# Side-chain choices for a nanobody against a (2Fe-2S)-binding protein

The target is a (2Fe-2S)-binding protein from Paracoccaceae, possibly one domain of a longer chain. The site takes in its N-terminal segment, nearby strands and the loops beside them.

Target: MIWTELSSAPPLGTVVPGGDLQSGARAVTVTTDAGDFPLLLVMTDDGIKGFVNACPHQFLPLDYRSPHLMSHDGTKLMCSAHGAIFDARTGDGVGGHGLGCSLSPVPLHRTDGQLVIGSRTP

Starting nanobody: QVQLVESGGGLVQAGGSLRLSCAASGFTSVIDIQAWYRQAPGKEREWVAAIIVKTGTTKYADSVKGRFTISRDNAKNTVYLQMNSLKPEDTAVYYCYVLSERRYWGQGTQVTVSA

Co-folded model of the target and the binder:
């Protein structure tokens, strides 16, 4: 699934709530005229990453059963509904029911201290 | 007010077919995903099939691929599950699921497949 396939996908440049995230993962809803987009923010050592908050097999939010999704070392995300394990930086499935699939990345960048939807481009 | 109305469950012999419906109404936000789950007695609820509303992309659990088909009527906001070649292990309560501004669950419809 590509994140723009959801009806609720926000426009590029939309300011994302919860961009003050310091560690771990945070489920947020990005509300625009397009709808209510389910976003998962993840703090990694390579900065904040974004994914659609829907497990690729079952389309349940990763935080369905628990808000605590990250491994102790901060390198993995676990879907709380069925134990699929993903790389926190890339969203690639690396364990459990996550093997052979991936989370859907949402491009994020910072501008003027705000976290926004989209890739930085000239 | 949001409503999910499931129908089409019942008793059927093995090898038979049923078609489930889930009519979604009262939504004030867009619907991103519609899906079916099921729960057999003494088991955890399991995912069966899903459809991405905007694109019509479908996905299926391995246990139902080739036998079940999820489809959607865009005008009615209704999702269907066509269940063919039914087996006794398909016996469960089937739940409609909708992802919109939040998660919504239907109350379920019973499907019973006799030998």
């Amino acid at each position: 699934m590509i994140w723009t396939e959801l009806s609720s996908a926000p426009p590029l440049g939309t300011v994302v709530p919860g961009g003050d995230l310091q560690s771990g993962a945070r489920a947020v809803t990005v509300t625009t005229d397009a709808g209510d987009f389910p976003l998962l923010l993840v703090m990694t050592d390579d900065g904040i990453k974004g994914f659609v908050n829907a497990c690729p097999h079952q389309f349940l939010p990763l935080d369905y059963r628990s808000p605590h999704l990250m491994s102790h070392d901060g390198t993995k995300l676990m879907c709380s509904a069925h134990g699929a394990i993903f790389d926190a930086r890339t969203g690639d499935g690396v364990g459990g029911h996550g093997l052979g699939c991936s989370l859907s990345p949402v491009p994020l960048h910072r501008t003027d201290g705000q976290l926004v939807i989209g890739s930085r481009t000239p | 007010q949001v409503q999910l109305v499931e129908s089409g469950g019942g008793l059927v012999q093995a090898g038979g077919s049923l078609r489930l419906s889930c009519a979604a109404s009262g939504f004030t936000s867009v619907i991103d995903i519609q899906a079916w789950y099921r729960q057999a007695p003494g088991k955890e609820r399991e995912w069966v099939a899903a459809i991405i509303v905007k694109t019509g992309t479908t996905k299926y659990a391995d246990s139902v691929k080739g036998r079940f088909t999820i489809s959607r009527d865009n005008a009615k906001n209704t999702v269907y599950l066509q269940m063919n070649s039914l087996k006794p292990e398909d016996t469960a309560v089937y739940y409609c699921y909708v992802l919109s501004e939040r998660r919504y669950w239907g109350q379920g419809t019973q499907v019973t497949v006799s030998a």

Numbering is sequential along each chain, with no antibody scheme. Every structure and binding change here comes from prediction, not from the lab. Each design is made from, and compared with, the best so far: the incumbent. Substitutions are always in the nanobody.

## 1. Position 54

With Lys54 to Asp in CDR2, computed binding goes down sharply. The lysine hydrogen-bonds to the backbone of target Thr4 and lies against Glu5 and Ser7, whereas the variant has no reliable pose. A short acid probably loses that reach and is repelled by Glu5.

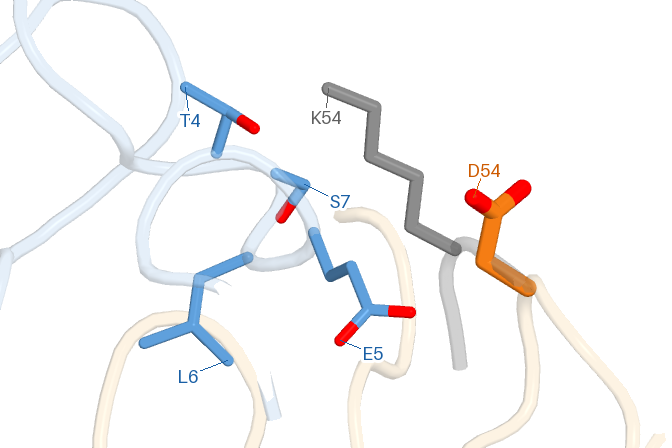
Lys54 to Asp near target Thr4, Glu5, Leu6 and Ser7, with the old side chain gray, the new one orange and the target blue. Only one of the repeated predictions is pictured each time, with dashes for its possible hydrogen bonds; a bond that most other predictions lack is treated as absent in the text.

## 2. Positions 29, 54 and 97

Combining Ser29 to Asp, Lys54 to Ser and Tyr97 to His gives a design predicted to bind worse. The pose shifts, and CDR1 position 29 trades its hydrogen bond to target Asp36 for a glancing contact with Ser7. In CDR3, Tyr97 bonds to the backbone of target Phe59 and rests on Leu60, but neither His97 nor Ser54 keeps a lasting contact. Any of these losses could matter.

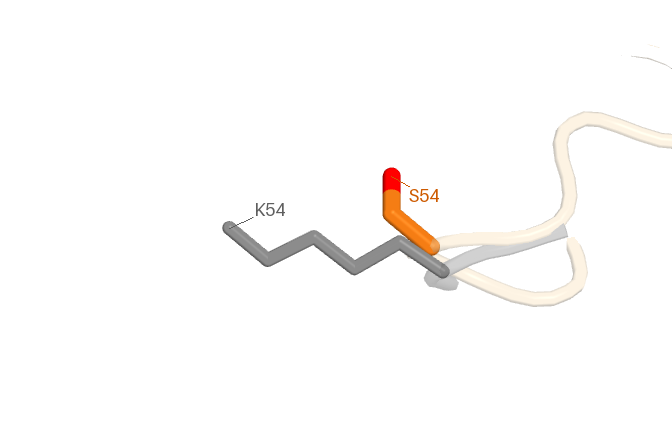
Lys54 to Ser, with the old binder laid onto the new pose and no target residue close enough to draw.

## 3. Position 30

Val30 to Pro in CDR1 is predicted to bind much worse. The valine sits against target Ser7 and Ser8; with proline, the nanobody cannot be placed with confidence. Its rigid ring may distort the loop.

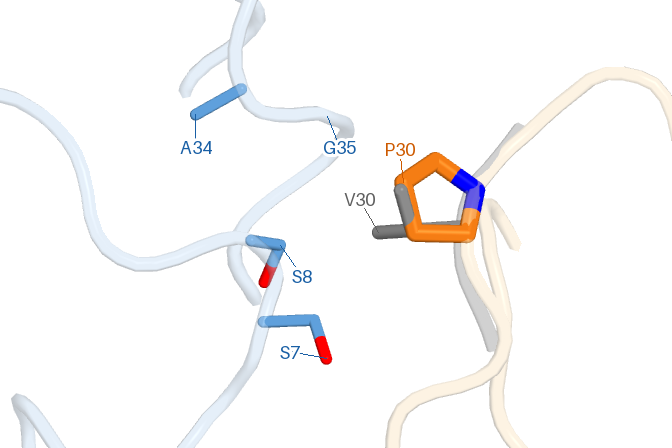
Val30 to Pro, laid onto the earlier pose, near target Ser7, Ser8, Ala34 and Gly35.

## 4. Positions 29, 32 and 54

Ser29 to Phe, Asp32 to Glu and Lys54 to Glu together send computed binding far down. No dependable pose remains. In the incumbent, CDR1's Asp32 touches target Leu6 and hydrogen-bonds to the Ser7 and Ser8 backbone and the Ser8 side chain. Glutamate may be too long for that, but the design also removes Ser29's hydroxyl and puts an acid by target Glu5.

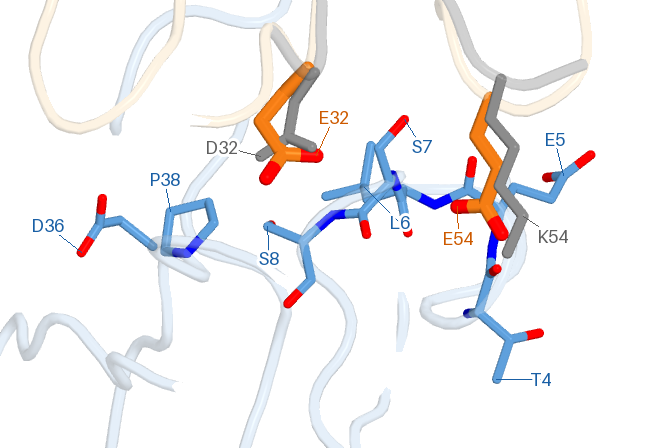
Asp32 to Glu and Lys54 to Glu, laid onto the earlier pose, near target Thr4 through Ser8, Asp36 and Pro38.

## 5. Position 33

Changing Ile33 to Lys in CDR1 brings a large drop in computed binding. The isoleucine contacts target Leu6 and Phe59, while the lysine variant finds no convincing pose. Burying a charge between hydrophobic side chains is the likely cost.

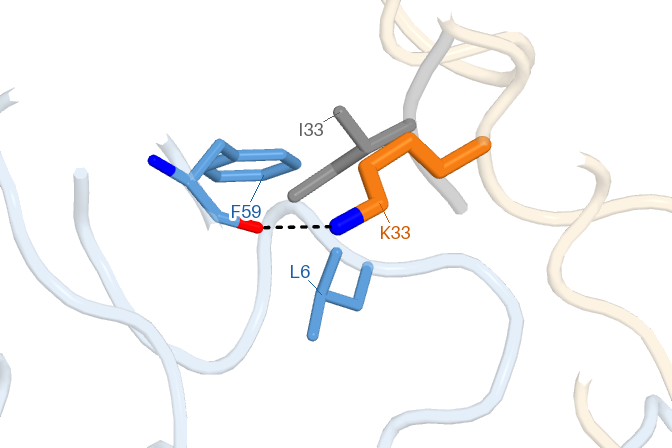
Ile33 to Lys beside target Leu6 and Phe59.

## 6. Positions 29, 100 and 103

With Ser29 to Tyr, Ser100 to Tyr and Arg103 to Lys, the nanobody is predicted to bind worse. Tyr29 rests on target Gly35 instead of bonding to Asp36. In CDR3, Tyr100 leans on Asp36, which the serine only grazes, and Lys103 fails to keep the arginine's contacts with target Pro61 and Tyr64. Binder Tyr97 also loses its hydrogen bond. The new packing apparently does not cover the losses.

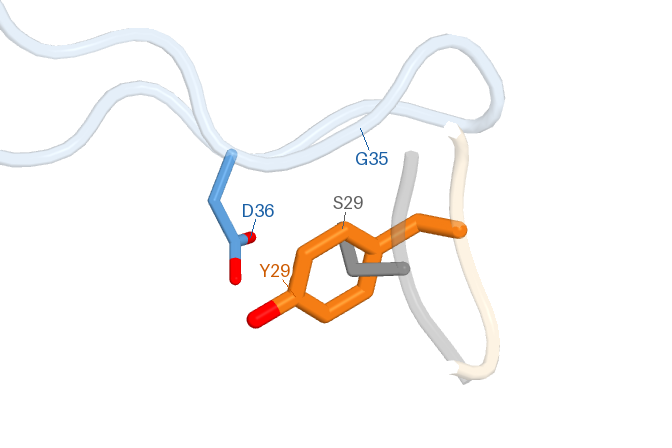
Ser29 to Tyr beside target Gly35 and Asp36.

## 7. Position 32

For Asp32 to Ser, computed binding goes down steeply. The pose becomes uncertain. Serine can hydrogen-bond, but is probably too short to reproduce the aspartate's bonds to target Ser7 and Ser8.

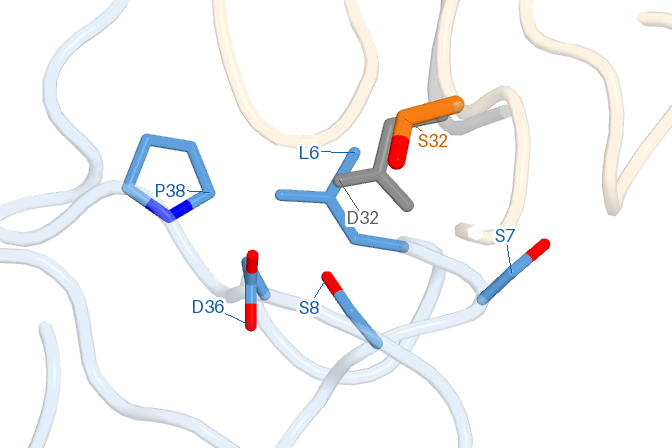
Asp32 to Ser near target Leu6, Ser7, Ser8, Asp36 and Pro38.

## 8. Positions 30, 54 and 55

The design with Val30 to Tyr, Lys54 to Ser and Thr55 to Val is predicted to bind far worse. It has no trustworthy pose. All the original residues touch the target's N-terminal segment, CDR2's Thr55 at Glu5. Crowding by tyrosine and the lost lysine bond are both plausible causes.

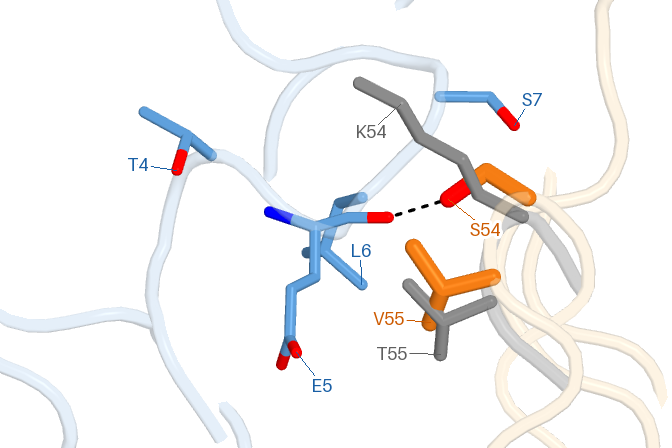
Lys54 to Ser and Thr55 to Val near target Thr4, Glu5, Leu6 and Ser7.

## 9. Position 52

Ile52 to Arg in CDR2 lowers computed binding. Isoleucine lies against target Met1 and Glu5; arginine keeps the Met1 contact and forms a salt bridge with Glu5. However, the pose moves, binder Ser29 loses its bond to target Asp36, and Val30 loses its packing on target Ser7 and Ser8. The charge pair seems to come at the expense of CDR1's fit.

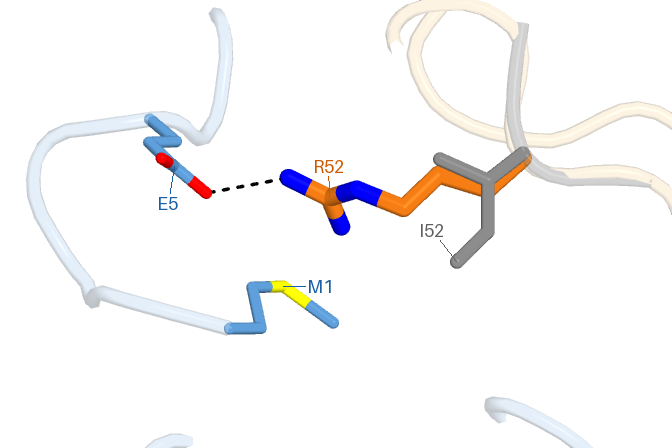
Ile52 to Arg beside target Met1 and Glu5, with the old binder laid onto the new pose.

## 10. Position 54

Lys54 to Arg is predicted to bind worse. Arginine makes a salt bridge with target Glu5 but gives up the Thr4 backbone bond and the Ser7 contact. Binder Arg103 gains backbone hydrogen bonds, while packing on target Leu60 and Tyr64 thins. Lysine's shape therefore appears to matter as well as its charge.

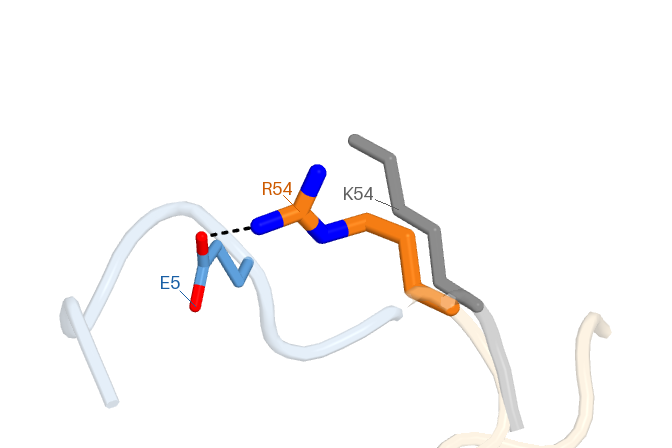
Lys54 to Arg beside target Glu5, with the old binder laid onto the new pose.

## 11. Position 32

After Asp32 to Tyr, computed binding goes down heavily. The prediction settles on no clear pose. An aromatic ring is probably too bulky for the spot where aspartate meets target Leu6, Ser7 and Ser8.

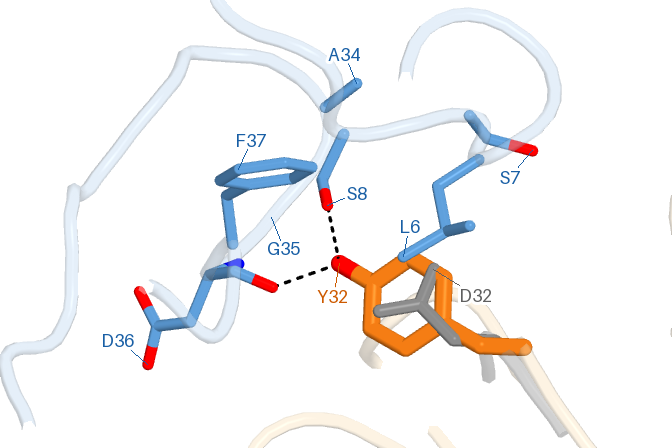
Asp32 to Tyr near target Leu6 through Ser8 and Ala34 through Phe37.

## 12. Position 100

Ser100 to Lys leaves the nanobody predicted to bind worse. The serine's marginal contact with target Asp36 becomes a salt bridge, and neighboring residues gain packing, so the contacts do not explain the decline.

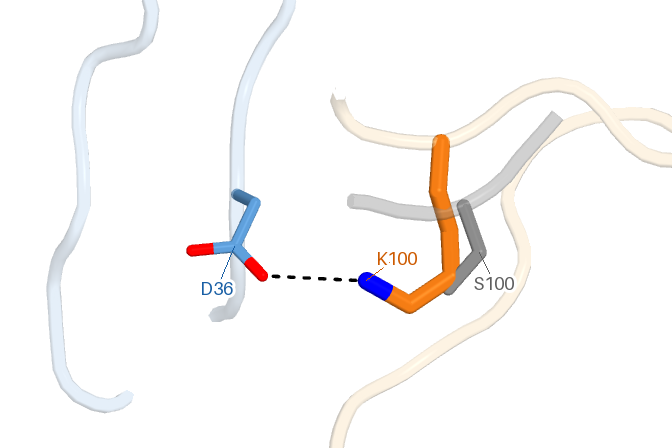
Ser100 to Lys beside target Asp36.

## 13. Positions 31, 52 and 97

Together, Ile31 to Thr, Ile52 to Val and Tyr97 to Gly are predicted to bind much worse. No reliable pose emerges. CDR1's Ile31 only brushes target Ser7, so shortening the side chain against Met1 and removing the ring against Leu60 look the likelier causes, though neither is tested alone.

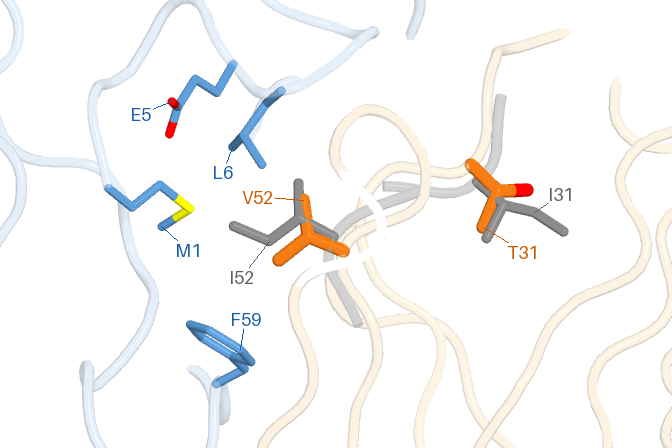
Ile52 to Val and Ile31 to Thr near target Met1, Glu5, Leu6 and Phe59.

## 14. Position 99

With Leu99 to Glu in CDR3, computed binding goes down by a wide margin. The leucine only skims target Pro38, which hardly explains why the variant lacks a dependable pose. A charge may be unwelcome near target Pro38, Phe59 and Pro61, or leucine may support the loop.

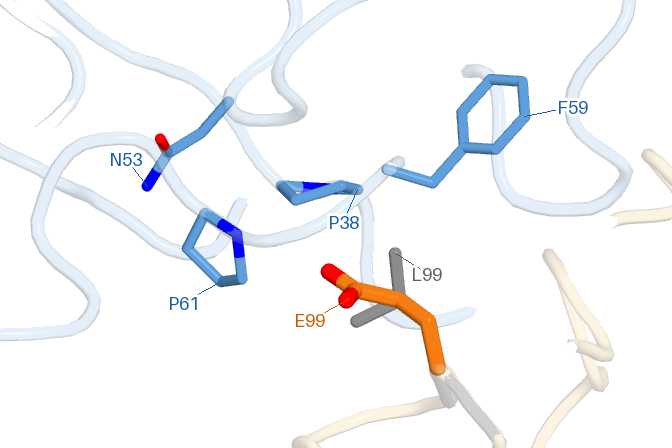
Leu99 to Glu, laid onto the earlier pose, near target Pro38, Asn53, Phe59 and Pro61.

## 15. Positions 33, 59 and 97

Ile33 to Tyr, Lys59 to Ser and Tyr97 to Trp yield a design predicted to bind far worse. Its placement is uncertain. All the replaced residues, including CDR2's Lys59, contact target Phe59. Larger rings may crowd that residue, while serine may leave a gap.

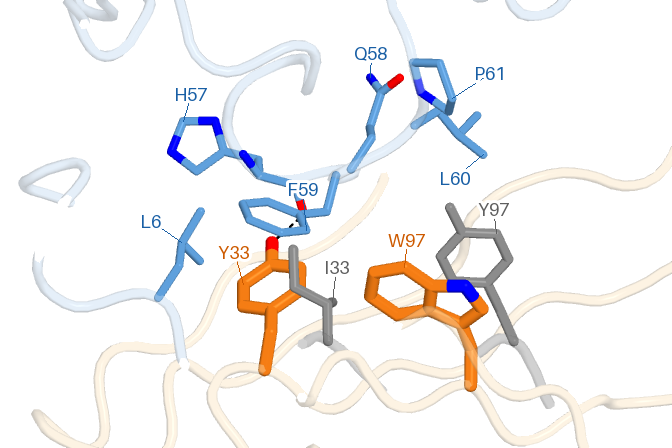
Ile33 to Tyr and Tyr97 to Trp near target Leu6 and His57 through Pro61.

## 16. Position 29

On its own, Ser29 to Asp takes computed binding down. The hydrogen bond to target Asp36 gives way to a close pairing of negative charges, a likely source of repulsion. Binder Arg103 also loses contact with target Tyr64.

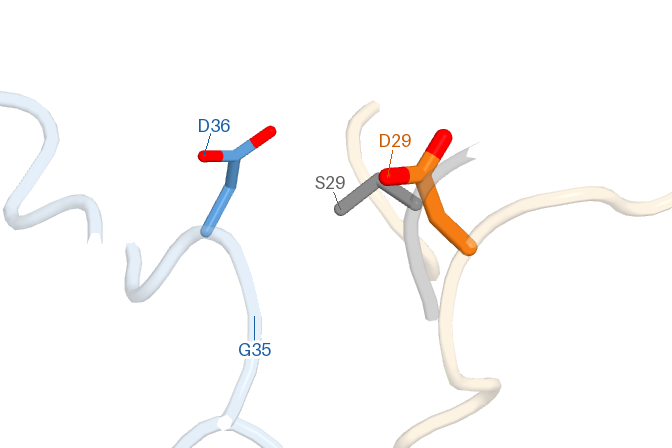
Ser29 to Asp beside target Gly35 and Asp36.

## 17. Positions 32, 100 and 101

With Asp32 to Asn, Ser100 to Thr and Glu101 to Ala, computed binding goes up sharply. This design becomes the incumbent.

Asn32, nearly the same shape as aspartate, keeps the contacts with target Leu6, Ser7 and Ser8. Thr100 stays at the margin, near target Asp36 and Pro38. In CDR3, Glu101 lies against Asp36, while the smaller Ala101 nestles against target Thr29, Asp36 and Pro38. Binder Ile31 also gains a backbone bond to target Ser7. Removing acids near Asp36 plausibly relieves repulsion, but no single substitution can take the credit.

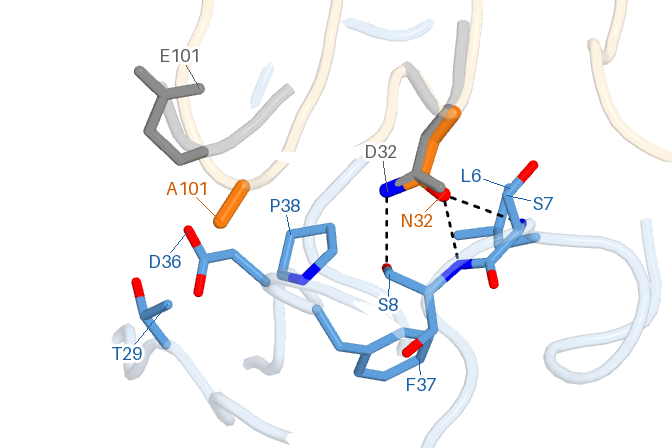
Asp32 to Asn and Glu101 to Ala near target Leu6 through Ser8, Thr29 and Asp36 through Pro38.

## 18. Position 103

Arg103 to Ala is predicted to bind better. It is carried forward into the new incumbent. Alanine keeps the contacts with target Pro61 and Tyr64, and binder Trp105 gains packing on Tyr64. A methyl group seems sufficient here, and may let the rings meet more easily than a long, charged side chain does.

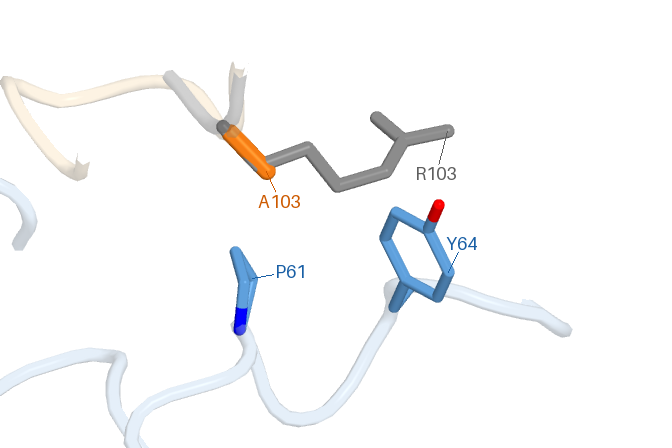
Arg103 to Ala beside target Pro61 and Tyr64.

## 19. Position 31

Ile31 to Leu leaves computed binding about the same, so the incumbent stays. Either residue bonds to target Ser7 through its own backbone, which may be why the swap matters little. Binder Asn32 adds a bond to the backbone of target Asp36 without evident benefit.

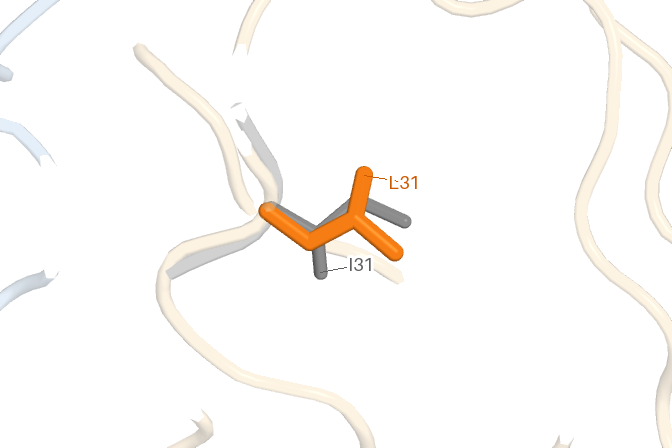
Ile31 to Leu, with no target residue close enough to draw.

## What the predictions favor

The best is design 18, carrying Asp32 to Asn, Ser100 to Thr, Glu101 to Ala and Arg103 to Ala. It has a confidently modelled interface and is predicted to bind far better than the starting nanobody.

Final nanobody: QVQLVESGGGLVQAGGSLRLSCAASGFTSVINIQAWYRQAPGKEREWVAAIIVKTGTTKYADSVKGRFTISRDNAKNTVYLQMNSLKPEDTAVYYCYVLTARAYWGQGTQVTVSA

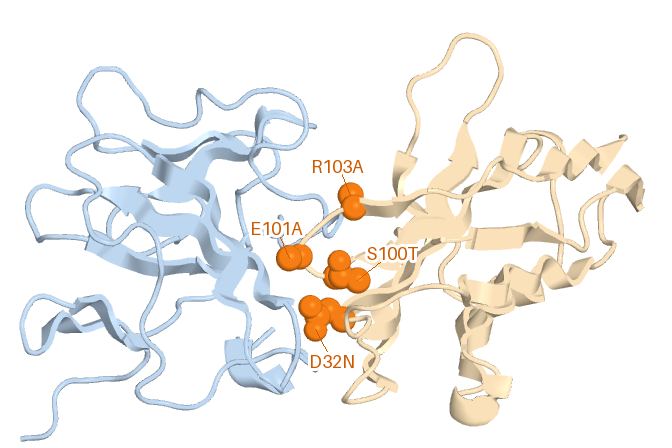
The final complex, with the target pale blue, the binder pale orange and side chains that differ from the start as orange spheres.

Along the target's N-terminal segment, the predictions favor a close fit: binder Val30, an asparagine-sized hydrogen-bonding residue at 32, hydrophobic Ile52, and Lys54 reaching the target's Thr4 backbone. Position 31 accepts isoleucine or leucine.

Around target Leu6, Phe59, Leu60 and Pro61, they favor keeping binder Ile33, Tyr97 and Leu99. Framework residues Tyr37, Trp47 and Trp105 also contact the target's Gln58 to Tyr64 loop, though they are never varied. Small, neutral side chains appear to suit the rest: binder Ser29, Thr100 and Ala101 by target Asp36, and Ala103 by Pro61 and Tyr64.

The predictions argue against acids facing target Glu5 or Asp36, charges at binder positions 33 and 99, proline at 30, and much smaller or larger residues at 32. Positive charge is no shortcut either: each substitution that adds a salt bridge to Glu5 or Asp36 lowers computed binding.